# Editing a minibinder against an SCP2 domain-containing protein

The target is an SCP2 domain-containing protein from Gammaproteobacteria.

Target sequence: MKFWFLLLILGWRMRWLANHNDAFKEKLEEKDTVLQFRTESAKVARYYIIRDQKVKPCAGLHPKPNMCMSFKDAEYAYRTIMNASKDKMAFMKGMGSKEIVVTGEAQEMMWFMSLIKFFPPKKKKK

Starting binder sequence: DEEEEEEEEELLEEIEELIEEQDQAQEIAEAILQEAERRGDPRAERAVKRAVFEMGFQLFNLVLAVLAKEAARRAD

All structures and binding effects described here are computed rather than measured.

Round 1. E13Y+F60Y+L67F is predicted to be very harmful. In the starting design, our first template, E13 forms a salt bridge with target K123, F60 sits among target L10, F37, F112, I116 and F119, and L67 lies against target R13, F119 and P121. The edited binder cannot be placed reliably on the target, so there are no new contacts to tell us which edit is responsible.

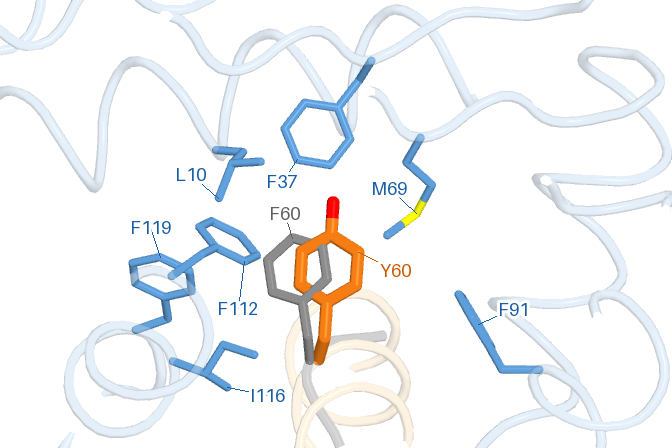
Binder edit F60Y among target L10, F37, F112, I116 and F119, with the old side chain in gray, the new one in orange and target residues in blue. In every panel, a dashed line is a polar contact in that particular model; the text follows the consensus of the predictions, so the two can differ.

Round 2. With L12E+E54I+F60L, the design is predicted to bind far more weakly. E12 reaches target K124, and I54 meets target M92 as the glutamate did. L60 keeps most of the phenylalanine's neighbors but loses target L10, while binder Q58 loses its hydrogen bonds to the backbone of target A84 and D87. An underfilled pocket at position 60 is one plausible cause.

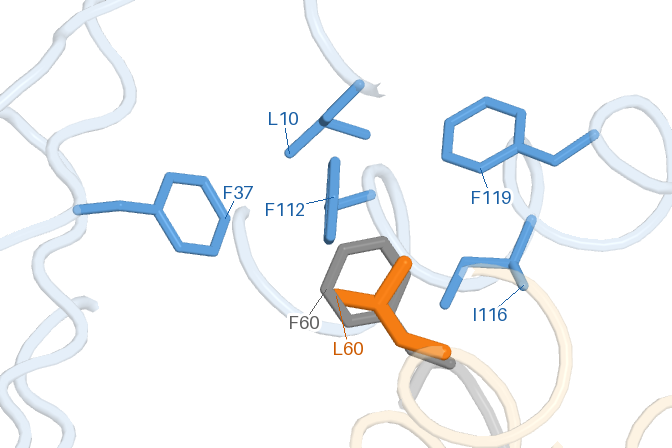
Binder edit F60L with target L10, F37, F112, I116 and F119.

Round 3. I19Q+F53Y+L62A is computed to be strongly unfavorable. Q19 only grazes target K117, where the isoleucine rested. Y53 keeps target A106, M109 and M110 but loses M113, and A62 meets target A84 and S85 with a smaller side chain. Each edit adds polarity or removes nonpolar surface, which may explain the loss, although their shares cannot be separated.

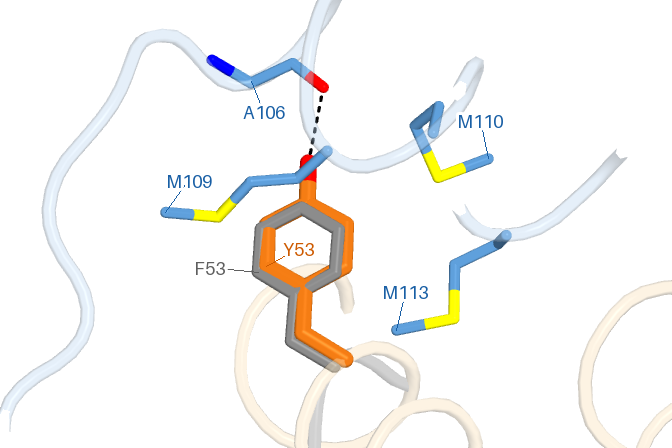
Binder edit F53Y beside target A106, M109, M110 and M113.

Round 4. E37R+F53M+E54I is predicted to be helpful and becomes the template. M53 keeps target M109 and trades A106, M110 and M113 for M95 and V102, perhaps because a flexible side chain settles more easily among these methionines. I54 stays on target M92, R37 brushes target Q107, and binder K49 gains a hydrogen bond to the backbone of target G104. The credit belongs to the set as a whole.

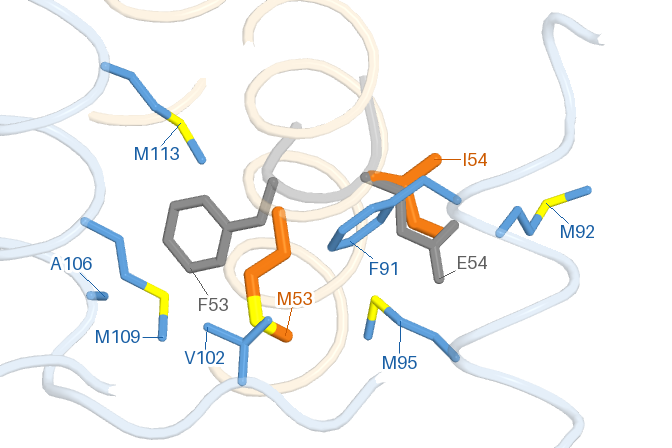
Binder edits F53M+E54I near target M92, M95, V102, A106, M109 and M113.

Round 5. The E70H variant is predicted to bind more tightly, and the edit is carried forward. The glutamate has no stable partner, whereas the histidine lies against target P121. Rings often stack well on proline, and this contact apparently outweighs the loss of those between binder L67 and target F119 and between binder A71 and target I9.

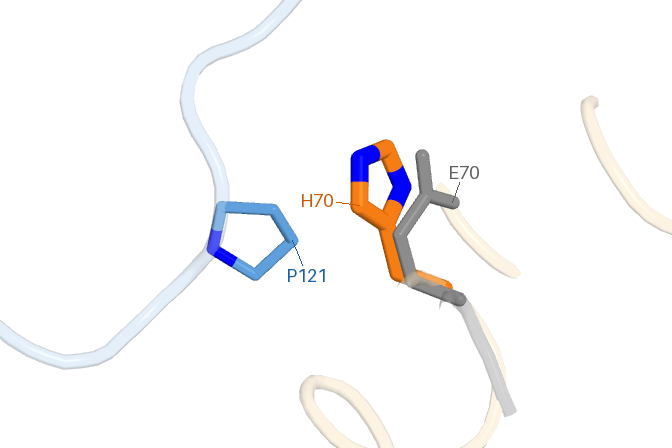
Binder edit E70H next to target P121.

Round 6. L12Y is computed to be highly unfavorable. Tyrosine touches target P121 just as leucine does, and binder A71 even regains target I9. The contacts do not explain so large a penalty, but the single edit shows that position 12 is sensitive.

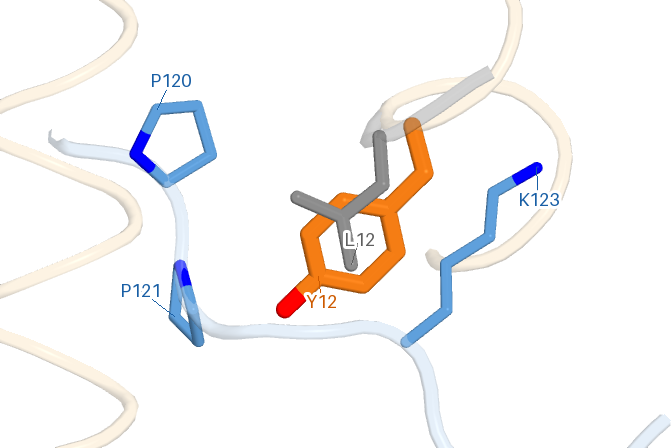
Binder edit L12Y with target P120, P121 and K123.

Round 7. I19V is predicted to be harmless, with no real gain, so the template keeps isoleucine. Both side chains rest against target K117, which suggests that this contact can spare the extra carbon.

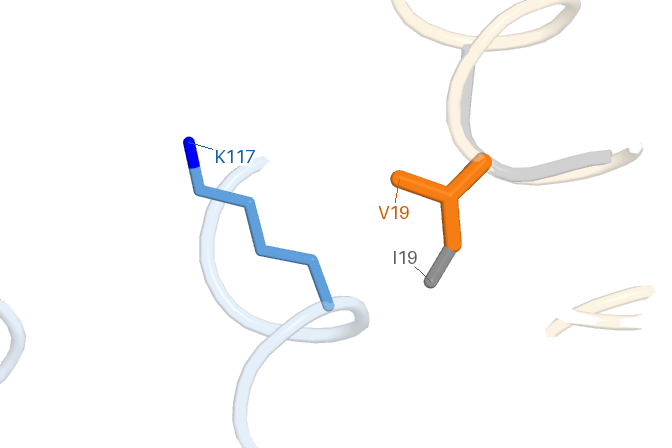
Binder edit I19V beside target K117.

Round 8. For L33M the computed effect is neutral, and the edit is not kept. Leucine only skims target A106 and M110, while methionine makes fuller contact with M110. Binder V52 comes away from target M113, however, so the two changes may cancel.

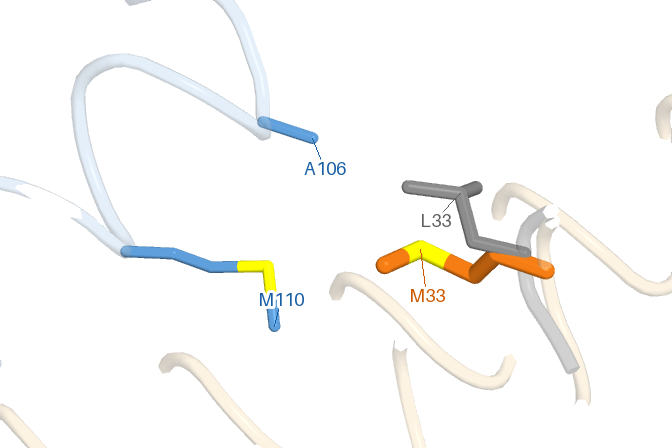
Binder edit L33M near target A106 and M110.

Round 9. K49Q is predicted to bind about as tightly as the template, which stays unchanged. Lysine donates a hydrogen bond to the backbone of target G104 and lies along A106 and M109; glutamine retains only a glancing contact with A106. The hydrogen bond from binder Q26 to the backbone of target M110 also goes, while binder A71 regains target I9. Neither bond appears essential.

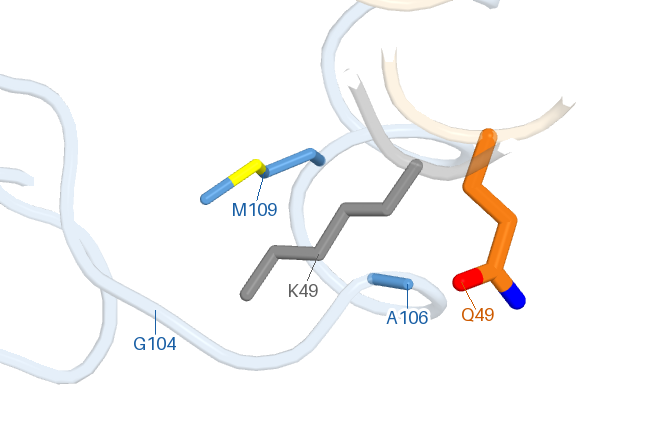
Binder edit K49Q with target G104, A106 and M109.

Round 10. I15V+Q26M+L59A+A71K is predicted to be harmful. V15 remains at the fringe of target P120, M26 exchanges the backbone bond to target M110 for contact with M113, and K71 reaches target I9. A59 no longer reaches target I116, and binder L64 and V66 lose target L6 and P121, respectively. Since the Q26 bond looked dispensable in round 9, the lost nonpolar packing is the likelier cause.

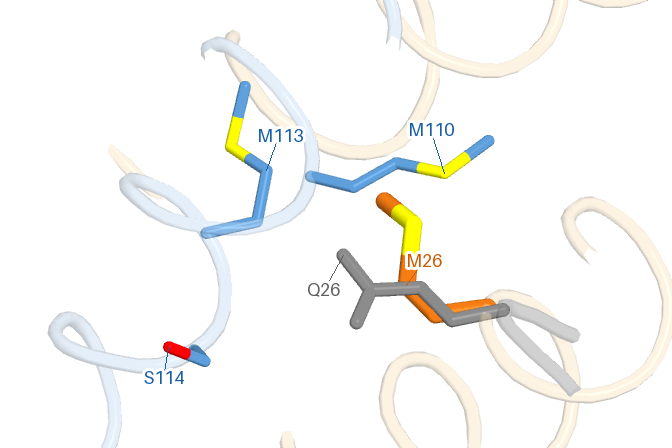
Binder edit Q26M beside target M110, M113 and S114.

Round 11. With V63E, the design is predicted to bind more weakly. Valine fits against target I116, F119 and P120; glutamate loses F119 and brings a charge to this nonpolar patch, where shedding its water is probably costly. Binder Q26 and K49 also lose their hydrogen bonds to the target backbone, but those losses were tolerated in round 9.

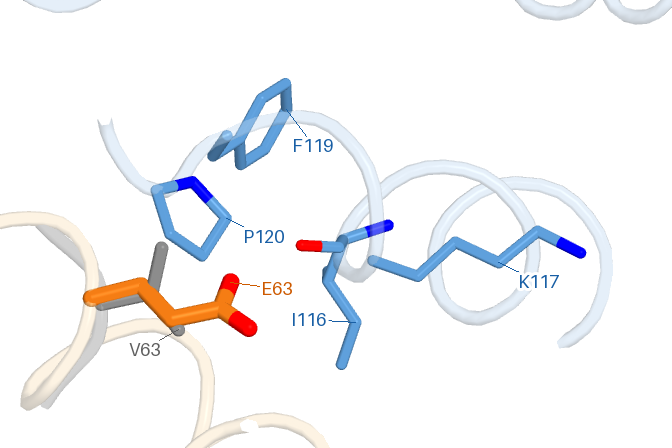
Binder edit V63E among target I116, K117, F119 and P120.

Round 12. N61E is computed to be unfavorable. Both side chains touch target I81, but nearby binder Q58 gives up its bonds to the backbone of target A84 and D87 and bonds to that of K88 instead. The likely reading is that a carboxylate suits these largely hydrophobic surroundings poorly and unsettles its neighbor.

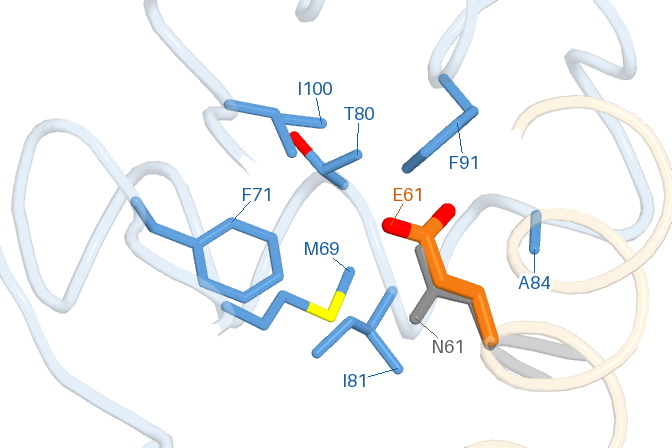
Binder edit N61E with target M69, F71, T80, I81, A84, F91 and I100.

Round 13. E8R+I19L+L64A+L67H is predicted to be severely harmful. In the template, E8 grazes target P121, I19 rests on target K117, L64 covers target L6, L10 and I81, and L67 meets target I9 and R13. No dependable bound arrangement emerges for the variant. Removing two leucines from the binding face of the second helix is a reasonable suspect, though no edit is isolated.

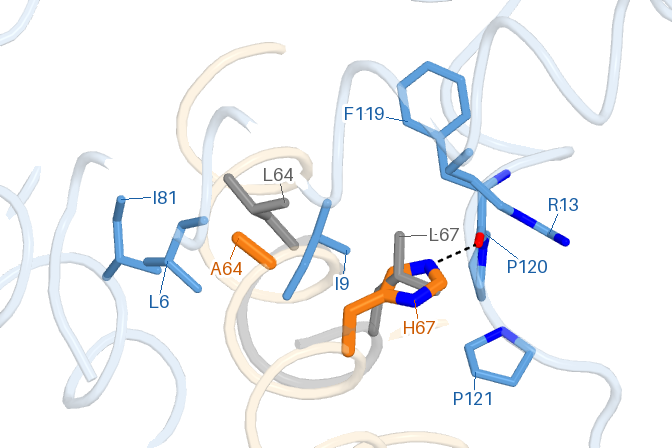
Binder edits L64A+L67H near target L6, I9, R13, I81 and F119.

Round 14. The K49Q+R50L+F60L variant is predicted to bind much more weakly. Q49 keeps only target A106, and L50 gives up the arginine's faint contact with target M95 and G96. L60 loses target L10 and F37, and binder V63 loses target I116. Because K49Q was harmless alone and R50 is peripheral, suspicion falls mainly on the missing ring at position 60.

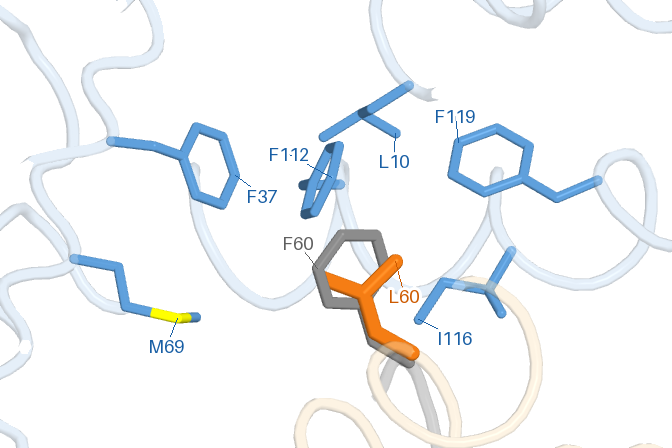
Binder edit F60L among target L10, F37, M69, F112, I116 and F119.

Round 15. L12T is computed to be very unfavorable. Threonine loses the leucine's contact with target P121, but that cannot be the whole story at this position, since tyrosine kept it and also fared badly. Leucine's particular shape, or its strong preference for helices, may help hold the binder in its bound form.

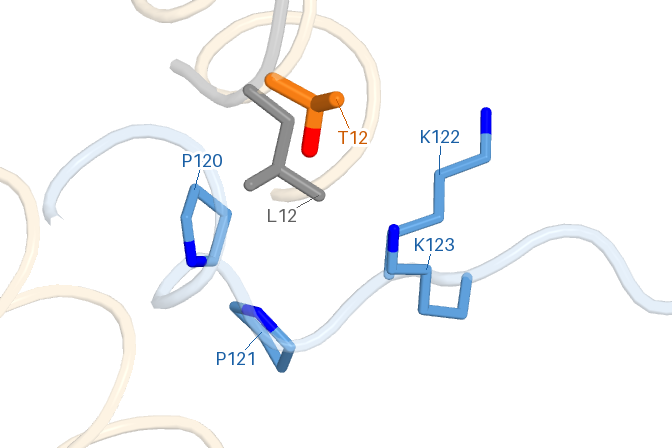
Binder edit L12T beside target P120, P121, K122 and K123.

Round 16. K49Y+F60Y+K69A is predicted to be harmful. Y49 lies on target A106 and M110 without the bond to G104, and A69 lets go of target M82. Y60 forms a hydrogen bond to the backbone of target F112 and touches M113, but leaves L10 and F37. The new bond apparently does not repay the packing lost across these edits.

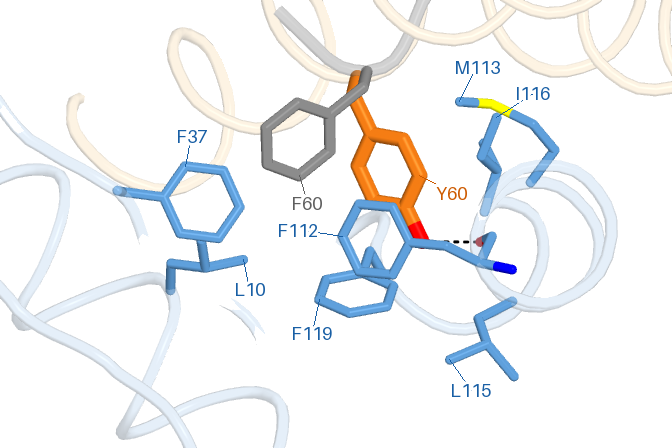
Binder edit F60Y with target L10, F37, F112, M113, I116 and F119.

Round 17. E20R+D23E+N61F+A71V is predicted to bind more tightly, and all four edits enter the template. Where asparagine met only target I81, F61 reaches M69, F71, T80, I81, F91 and I100. E23 adds a salt bridge to target K117, V71 settles against target I9, and R20 has no lasting partner. Binder R37 gains a hydrogen bond to target Q107, while binder L64 loses target L6 and L10. Filling the hydrophobic pocket at position 61 is an attractive explanation, but the other edits may contribute.

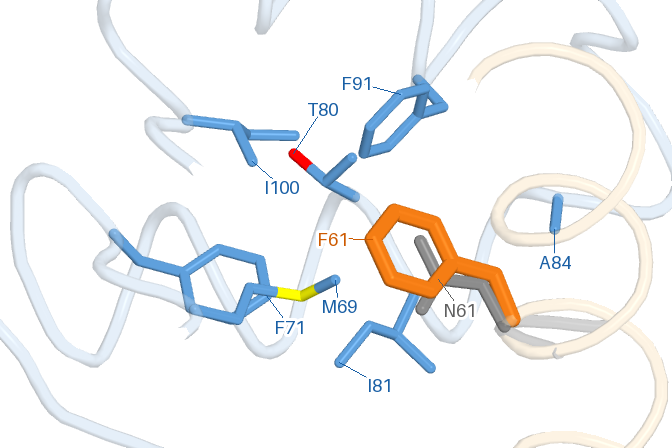
Binder edit N61F among target M69, F71, T80, I81, F91 and I100.

Round 18. L12E+K49Q+F60L is computed to be strongly unfavorable. E12 loses the leucine's contacts with target P121 and K123, Q49 loses the bond to target G104, and L60 again falls short of target L10. The salt bridge from binder E5 to target K124 also disappears. Earlier rounds point to positions 12 and 60, and either could account for the drop.

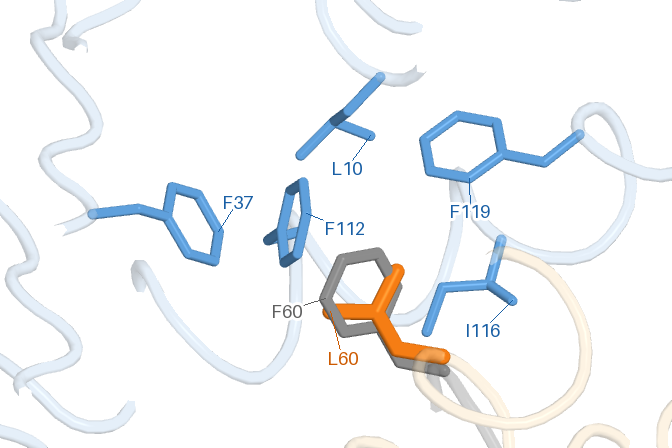
Binder edit F60L beside target L10, F37, F112, I116 and F119.

Round 19. With I15L, binding is predicted to be weaker. Leucine sits more fully against target P120 than isoleucine does, yet binder L67 loses target P121 and binder R37 loses its bond to target Q107. The closer local fit may shift the binder at the expense of contacts elsewhere.

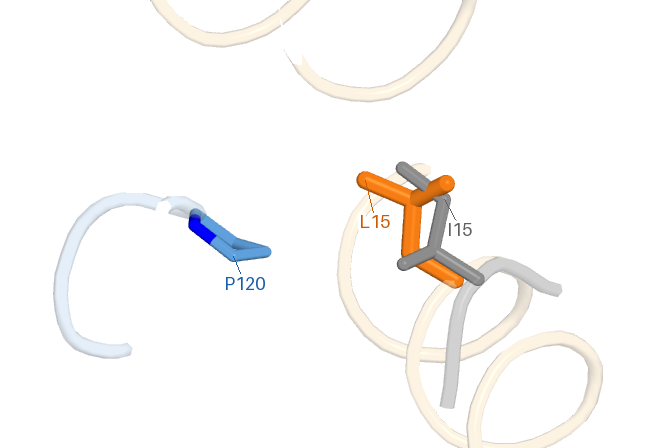
Binder edit I15L next to target P120.

The best design is the template from round 17, which carries E20R+D23E+E37R+F53M+E54I+N61F+E70H+A71V. It is predicted to bind far more tightly than the starting design, and its interface is modelled with confidence.

Final binder sequence: DEEEEEEEEELLEEIEELIREQEQAQEIAEAILQEARRRGDPRAERAVKRAVMIMGFQLFFLVLAVLAKHVARRAD

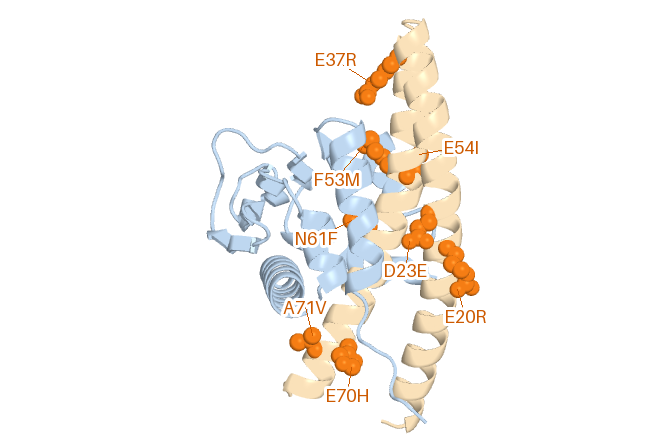
The whole final complex, with the target in pale blue, the binder in pale orange and side chains that differ from the start as orange spheres.

For this target, the predictions favor a helix that presents aromatic side chains to a broad hydrophobic site. Binder F57, never edited, sits among target M67, M69, F91, V102, M109, F112 and M113. Position 60 appears to want phenylalanine, which reaches target L10; every design with leucine or tyrosine there fares worse, though always alongside other edits. Position 61 does best with phenylalanine, also as part of a set, and poorly with glutamate. Between these rings, binder Q58 supplies hydrogen bonds to the target backbone.

Around that core, the favored binder has M53 and I54 against the target's methionine-rich surface, nonpolar side chains at 59, 62, 63, 64, 67 and 71, and histidine at 70 against target P121, the only gain traced to a single edit. On the first helix, the predictions favor leucine at 12 and isoleucine at 15, with glutamates at the rim pairing with target K88, K117, K123 and K124. Binder positions 19, 33 and 49 tolerate the modest single edits tried.

The changes to avoid, on these predictions, are a negative charge at binder position 61 or 63, replacement of L12 or F60, and probably trimming the interface leucines to alanine. An added contact or hydrogen bond seems worthwhile only when the hydrophobic core stays well filled.